Mutational analysis of a minibinder against avidin

The target, avidin, has the sequence: TPHSSALLELHQLLSLFMDTNAHPQQCDLTGWWKNDLGSRMQVFKVENDGTFSGEYHTAVSSAMKPIQPSPLVGSQHLDEDGQCTFGFTVNWKKFSDSTAVFVGQCFNGGDGKEVLHTSWLLREKVDAESNDWKATRTGRNTFARMG

The starting design, a 66-residue minibinder, has the sequence: MVRVINVESRELDGDTIETVTYIDDDGDEVINKIALDSDGRLVGQADFGLTHEEMDRIVEQVRERQ

Co-folded model of the target and the binder:
């Protein structure tokens, strides 16, 4: 029938339109990133609900102690505007019982390469509540997409 | 006790990136990077596995070399 044919053509056109226009503009954290101190992170596939895991590779060199990557877990907003916010936690594998939390936003750089501007909190475990006031420090990291 | 033996500095957008070589408590030579702002405050670090006290000792020694 004419209705069935027109509907099929519309679905085909919408599918082509979606493929052409949607993907290049979304913020997708999947992939490799390097910060301005030389540390790298790999975000594994970002899932459909915005969650992800990955690995953080510190830019630290020690001849006697190999540095293992630390796992990270987080999520991003699934906005289609390409400049999403996100957050992730890194559980460090070294001796300290500390947790880092990063929050940030993805931006398109002037050359079309994405950058992540982040702020972080680093919480050190303390042995008494009276030491809570000195246990958390903050800083920033900017990551650029590798490759 | 952590002992800094070398610091090399690079400017980046108003921050100073310090590449720090130090001897750790086990006697190992370690190369790390930190970022200090224009007031000399620690605003970035490559290794989040150091305690705050250990990082303070590194930063103090870096500042003494400035």
């Amino acid at each position: 029938t004419p209705h069935s044919s027109a509907l099929l053509e519309l679905h085909q056109l919408l599918s082509l339109f979606m493929d052409t226009n949607a993907h290049p503009q979304q913020c997708d954290l999947t992939g490799w990133w390097k910060n301005d101190l030389g540390s790298r992170m790999q975000v594994f596939k970002v899932e459909n609900d915005g969650t992800f895991s990955g690995e953080y590779h510190t830019a630290v060199s020690s001849a006697m102690k190999p540095i293992q990557p630390s796992p990270l877990v987080g999520s991003q907003h699934l906005d289609e505007d390409g400049q999403c916010t996100f957050g992730f936690t890194v559980n460090w594998k070294k001796f300290s019982d500390s947790t880092a939390v990063f929050v940030g936003q993805c931006f398109n750089g002037g050359d079309g390469k994405e950058v992540l501007h982040t702020s972080w909190l680093l919480r050190e475990k303390v042995d008494a509540e009276s030491n809570d006031w000195k246990a958390t420090r903050t800083g920033r990291n900017t990551f650029a997409r590798m490759g | 006790m952590v002992r800094v033996i070398n610091v090399e500095s690079r400017e980046l957008d108003g921050d100073t990136i310090e590449t720090v070589t130090y001897i750790d408590d086990d006697g190992d030579e370690v190369i790390n990077k930190i970022a200090l702002d224009s007031d000399g405050r620690l605003v970035g670090q490559a290794d989040f596995g150091l305690t705050h006290e250990e990082m303070d000792r590194i930063v103090e020694q870096v500042r003494e070399r400035q």

The site spans strands and loops of avidin. Binder Phe48, on a loop, sits among the target's Trp92, Phe102, Trp120 and Leu122, while binder Ile31 and Val43 form backbone hydrogen bonds with target Ser61 and Arg140, respectively. Around them, binder aspartates pair with avidin's Lys65, Arg137 and Arg140.

All structures and binding changes described here are computed, not measured in the laboratory. Each trial applies mutations to the incumbent, the best binder so far.

With Asp24→Asn and Asp28→Gly, the binder's predicted hold on avidin loosens greatly. Both aspartates form salt bridges with target Lys65, and Asp28 also rests against target Met64. The variant cannot be placed reliably, plausibly because it gives up two charges that complement the lysine.

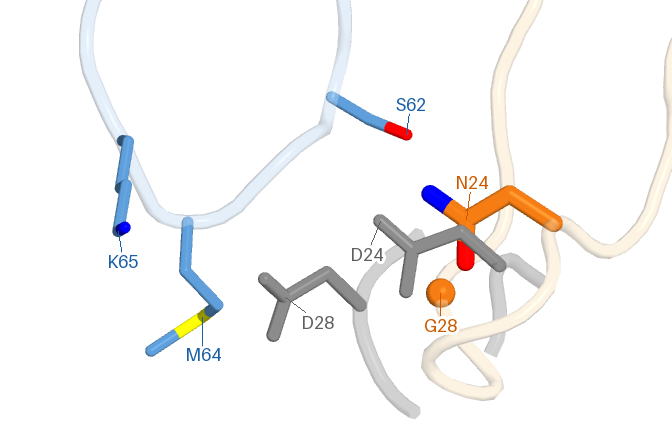
Asp28→Gly and Asp24→Asn near target Ser62, Met64 and Lys65, with old side chains gray, new ones orange and target residues blue. Throughout, dashed lines are the polar contacts of just the one model drawn; the text counts only contacts that most of the models share.

Modelling Val30→Asn, Thr51→Lys and Asp56→Gln gives severely impaired binding. Binder Val30 and Thr51 only graze avidin, whereas Asp56 forms a salt bridge with target Arg137. Losing that pair may matter, but without a dependable complex the cause remains open.

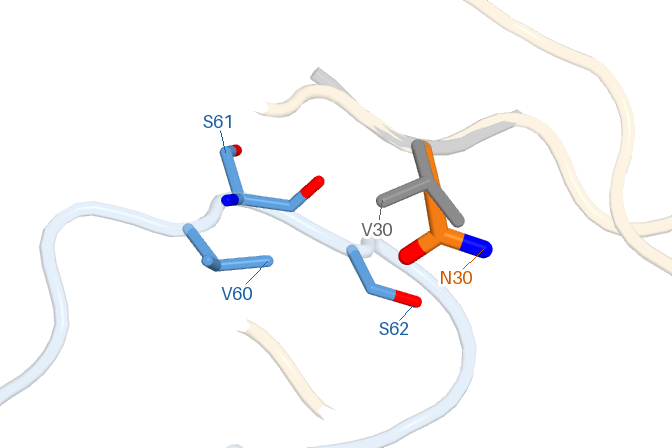
Val30→Asn, overlaid on the incumbent's pose, beside target Val60, Ser61 and Ser62.

For Ile34→Lys and Ala35→Gly, the predicted outcome is a large loss of affinity. Both original residues only brush target Leu37, so contacts explain little. A new charge and a flexible glycine may unsettle the binder's third strand.

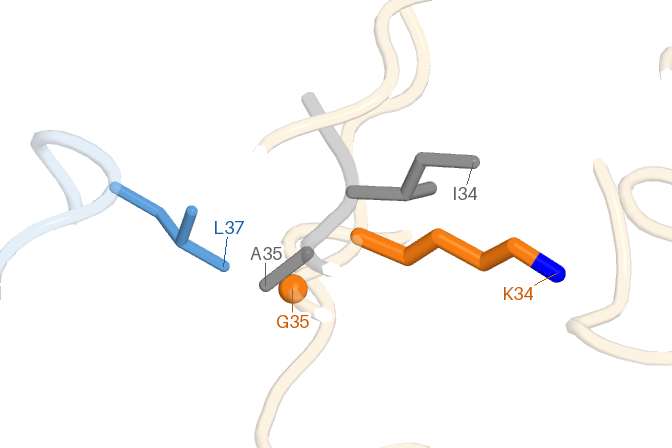
Ile34→Lys and Ala35→Gly, overlaid on the incumbent's pose, beside target Leu37.

The computed affinity of the Asn32→Ser and Ile34→Thr variant comes out far behind the incumbent's. The original residues make marginal contact with target Val60 and Leu37, respectively. This second polar replacement of binder Ile34 hints at a structural role, although neither is tested alone.

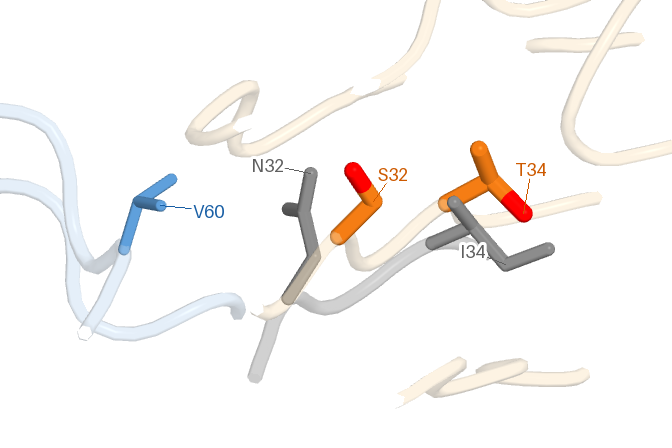
Ile34→Thr and Asn32→Ser, overlaid on the incumbent's pose, with target Val60.

Arg10→Lys, Asp26→Ala and Val43→Ala leave predicted affinity diminished. In the incumbent, Arg10 hydrogen-bonds to the backbone of target Asp36, Asp26 pairs with target Lys65, and Val43 lies against target Arg140. Shorter side chains could weaken all three contacts, though the variant's placement is uncertain.

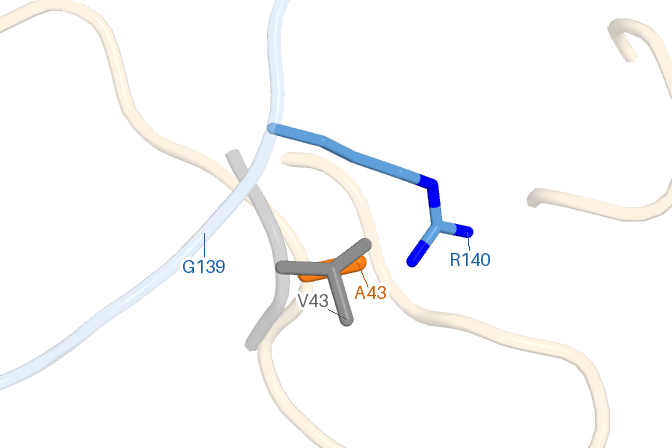
Val43→Ala, overlaid on the incumbent's pose, beside target Gly139 and Arg140.

A binder carrying Asp26→Asn and Val30→Ile is expected to bind more weakly than the incumbent. Asparagine keeps the aspartate's shape but lacks the charge that attracts target Lys65. That is a plausible cause, although the extra bulk near avidin's Val60 to Ser62 may contribute.

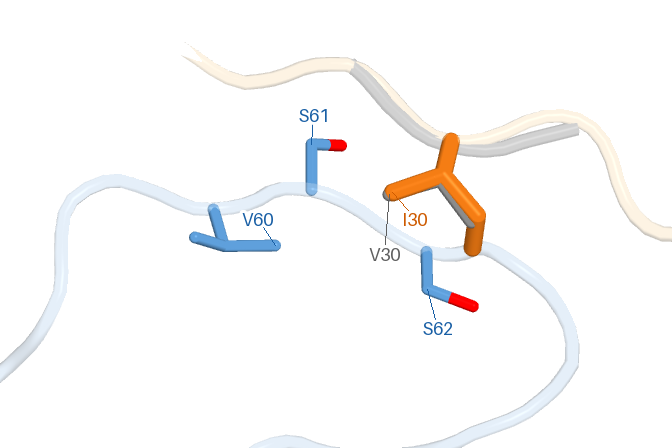
Val30→Ile, overlaid on the incumbent's pose, beside target Val60, Ser61 and Ser62.

With His52→Gln and Asp56→Gln, the modelled hold loosens. On the binder's helix, His52 lies against target Leu122, Glu124, Ala135 and Arg137, and Asp56 pairs with that same arginine. The glutamines offer neither a ring nor a charge, which probably suits this patch less well.

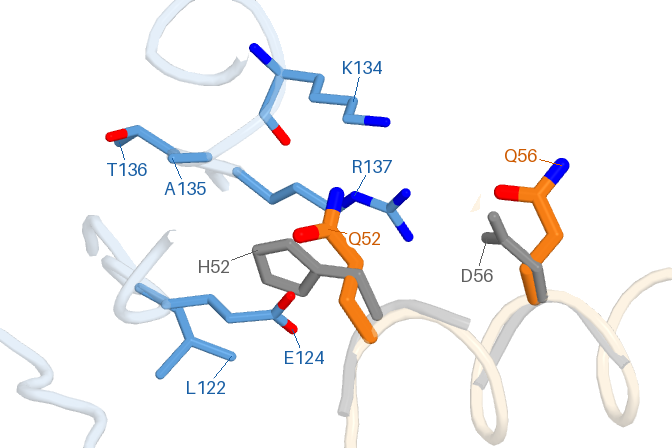
His52→Gln and Asp56→Gln, overlaid on the incumbent's pose, with target Leu122, Glu124 and Lys134 to Arg137.

The prediction for Leu12→Val and Asp56→Leu is impaired binding. Valine shortens a side chain that touches target Asp36, and leucine cannot form the salt bridge to target Arg137. Every variant that neutralizes binder Asp56 has fared worse, though always with accompanying mutations.

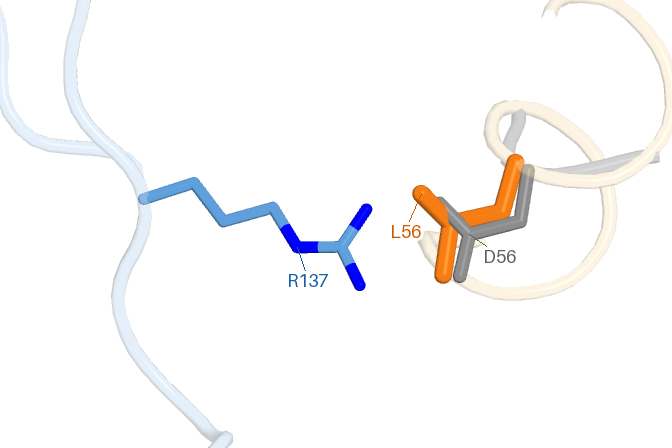
Asp56→Leu, overlaid on the incumbent's pose, beside target Arg137.

For Leu42→Asn, Val43→Phe and His52→Met, a large loss of affinity is predicted. No trustworthy complex emerges. Phenylalanine might crowd the backbone pairing with target Arg140, methionine removes the ring beside target Leu122, and asparagine replaces a leucine that scarcely reaches avidin.

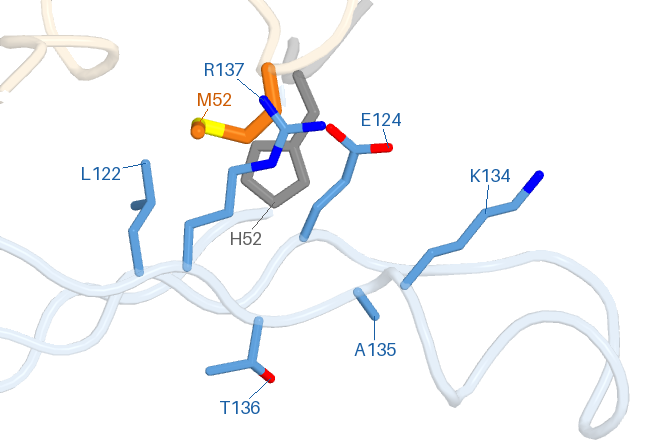
His52→Met, overlaid on the incumbent's pose, with target Leu122, Glu124 and Lys134 to Arg137.

The computed affinity of the Thr51→Asp and His52→Phe variant comes out ahead, and it becomes the incumbent. Binder Phe52 keeps the histidine's packing partners and adds target Thr136, while giving up hydrogen bonds to target Ala135 and Arg137. Binder Asp51 brings a like charge close to target Glu124, so the nonpolar ring is the likelier source of the gain, though the two mutations are not separated.

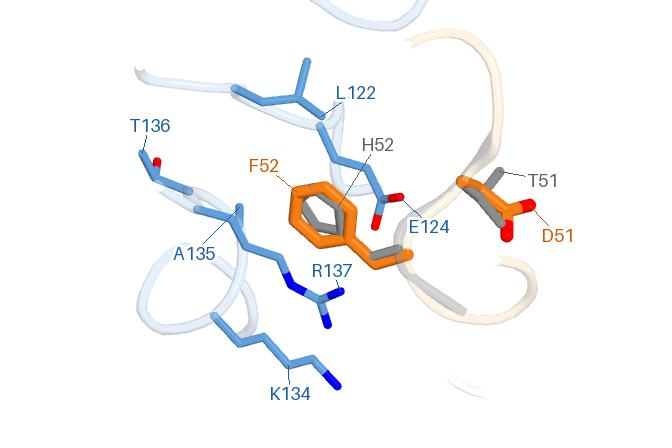
His52→Phe and Thr51→Asp with target Leu122, Glu124 and Lys134 to Arg137.

Glu29→His and Phe52→Tyr leave predicted affinity sharply diminished. Binder Glu29 only skims avidin's Ser61 to Ala63, whereas Phe52 is closely packed. Tyrosine's hydroxyl may be hard to accommodate there, but the variant has no reliable placement to confirm this.

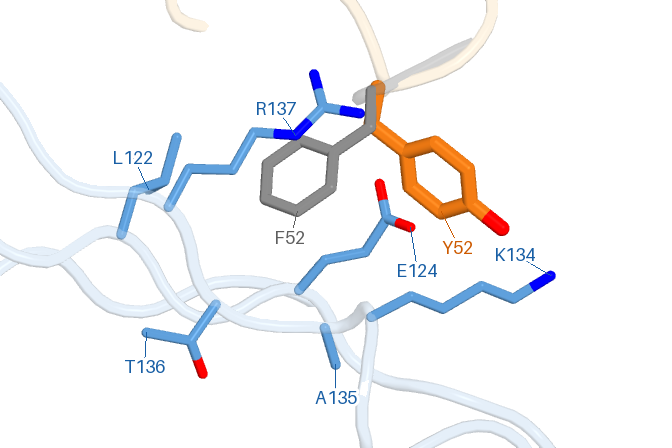
Phe52→Tyr, overlaid on the incumbent's pose, with target Leu122, Glu124 and Lys134 to Arg137.

A binder carrying Ile31→Thr, Gly44→Ser and Ala46→Ser is expected to bind more strongly, and all three mutations are carried forward. Where glycine made little contact, binder Ser44 hydrogen-bonds to target Asn141 and the backbone of target Arg140. Binder Ser46 still rests on avidin's Leu37 and Ala59, exchanging a hydrogen bond with target Thr58 for one with the Ala59 backbone. Binder Thr31 preserves the pairing with target Ser61. Small hydroxyl side chains appear to reach polar partners here without crowding them.

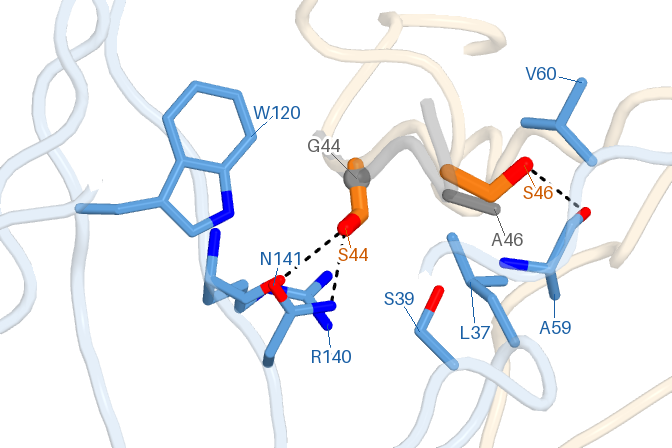
Ala46→Ser and Gly44→Ser among target residues including Leu37, Ala59, Arg140 and Asn141.

With Val30→Thr and Phe48→Ser, the predicted hold loosens greatly. Binder Val30 is peripheral, but Phe48 occupies avidin's pocket of Trp92, Phe102, Trp120 and Leu122. Serine is too small and polar to fill that space, which probably explains why no convincing complex forms.

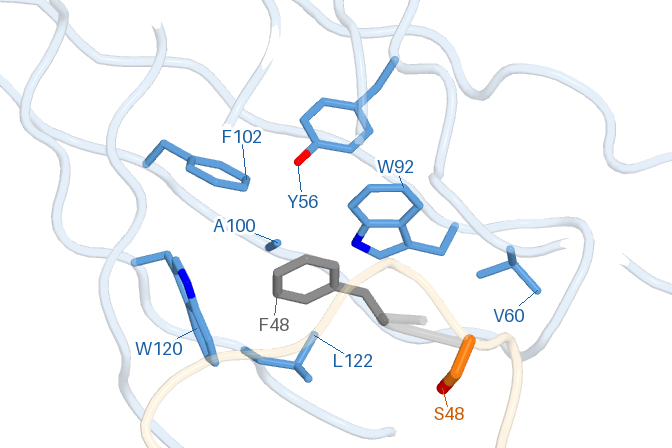
Phe48→Ser, overlaid on the incumbent's pose, among target residues including Trp92, Phe102, Trp120 and Leu122.

Modelling Lys33→Gly, Ser46→Gln and Phe52→Ala gives impaired binding. Binder Gly33 nearly loses touch with target Leu37, and Ala52 keeps only its backbone hydrogen bond to target Glu124. The salt bridge from binder Asp56 to target Arg137 also disappears. Binder Gln46 retains its packing and hydrogen-bonds to target Leu37 and Thr58, while binder Asp28 trades its salt bridge with target Lys65 for hydrogen bonds to avidin's Ser62, Ala63 and Met64. These new bonds apparently do not repay the losses.

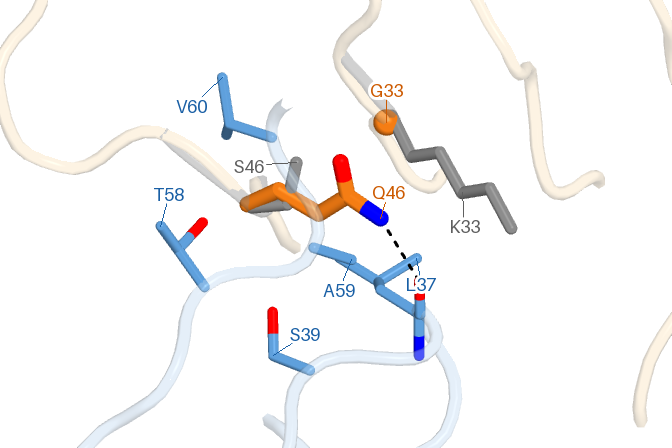
Ser46→Gln and Lys33→Gly with target Leu37, Ser39 and Thr58 to Val60.

For Asn32→Met and Asp51→Ser, the predicted outcome is a gain of affinity, making this variant the incumbent. Both positions touch avidin only lightly before and after, so direct contacts do not explain the gain, although serine may relieve repulsion from target Glu124. Elsewhere, binder Asp28 gains hydrogen bonds to target Ser62 and the backbones of Ala63 and Met64, while binder Arg10 loses its bond to target Asp36.

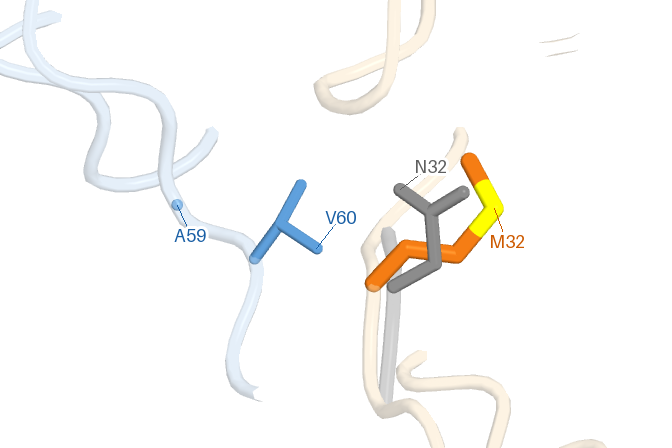
Asn32→Met beside target Ala59 and Val60.

The computed affinity of the Ser44→Val and Leu50→Phe variant comes out far behind. Valine lacks the hydroxyl that links binder Ser44 to target Arg140 and Asn141. Binder Leu50 has no persistent contact with avidin, so any effect of replacing it may be indirect.

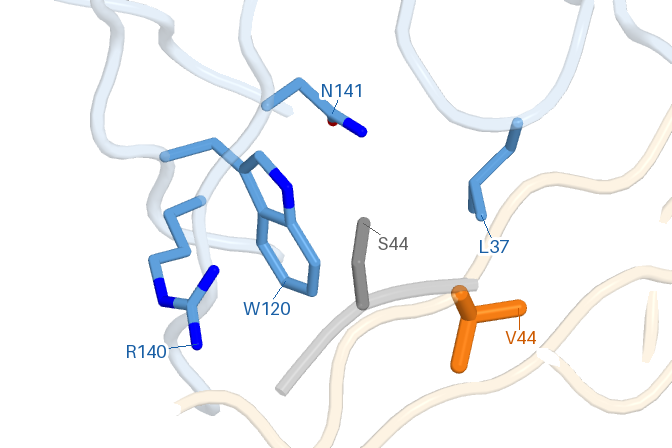
Ser44→Val, overlaid on the incumbent's pose, with target Leu37, Trp120, Arg140 and Asn141.

Ser44→Ala, Gln45→Thr and Asp56→Glu leave predicted affinity greatly diminished. Binder Thr45 still meets target Trp120, and Glu56 still pairs with target Arg137. Binder Ala44, however, replaces the serine's hydrogen bonds with packing against target Leu37, and binder Asp28 loses its bonds to avidin's Ser62 to Met64. These polar losses are the most evident explanation.

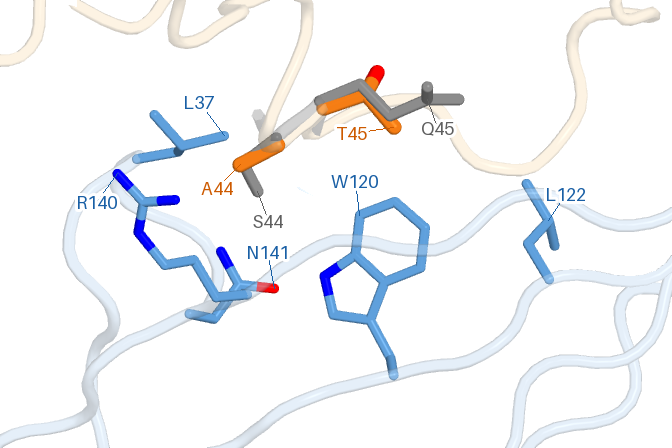
Ser44→Ala and Gln45→Thr with target Leu37, Trp120, Leu122, Arg140 and Asn141.

A binder carrying Ser44→Leu and Phe52→Tyr is expected to bind far more weakly than the incumbent. It removes the hydroxyl facing target Arg140 and Asn141 and adds one to the ring beside target Leu122. Both changes echo earlier setbacks, and the uncertain complex leaves their shares unresolved.

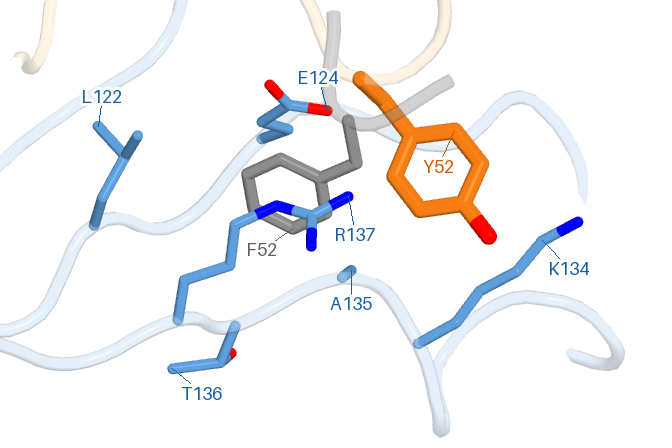
Phe52→Tyr with target Leu122, Glu124 and Lys134 to Arg137.

The best design overall carries Ile31→Thr, Asn32→Met, Gly44→Ser, Ala46→Ser, Thr51→Ser and His52→Phe. Its interface is modelled with confidence, and its predicted binding is far better than that of the starting design.

Its sequence is: MVRVINVESRELDGDTIETVTYIDDDGDEVTMKIALDSDGRLVSQSDFGLSFEEMDRIVEQVRERQ

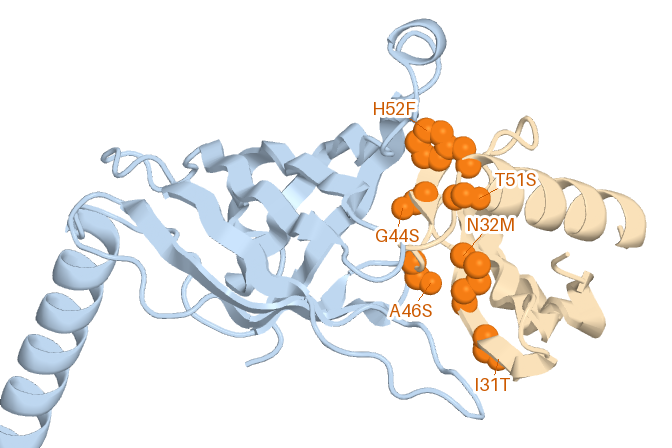
The final complex, with avidin pale blue, the binder pale orange and side chains that differ from the start as orange spheres.

Against this face of avidin, the predictions favor phenylalanine at binder position 48, in the aromatic pocket, and at 52, against target Leu122 and Ala135 to Arg137. They favor serines at binder positions 44 and 46 that can hydrogen-bond to the target backbone, supported by backbone pairing at 29, 31 and 43. They also favor keeping the binder's acidic rim: Asp24 and Asp26 for target Lys65, Asp28 for the adjoining loop, and Asp56 for target Arg137. They disfavor neutralizing those aspartates, shrinking either phenylalanine, and placing tyrosine at 52, nonpolar side chains at 44 or polar ones at 34. Because every trial combines mutations, each of these preferences is an inference from changes made together.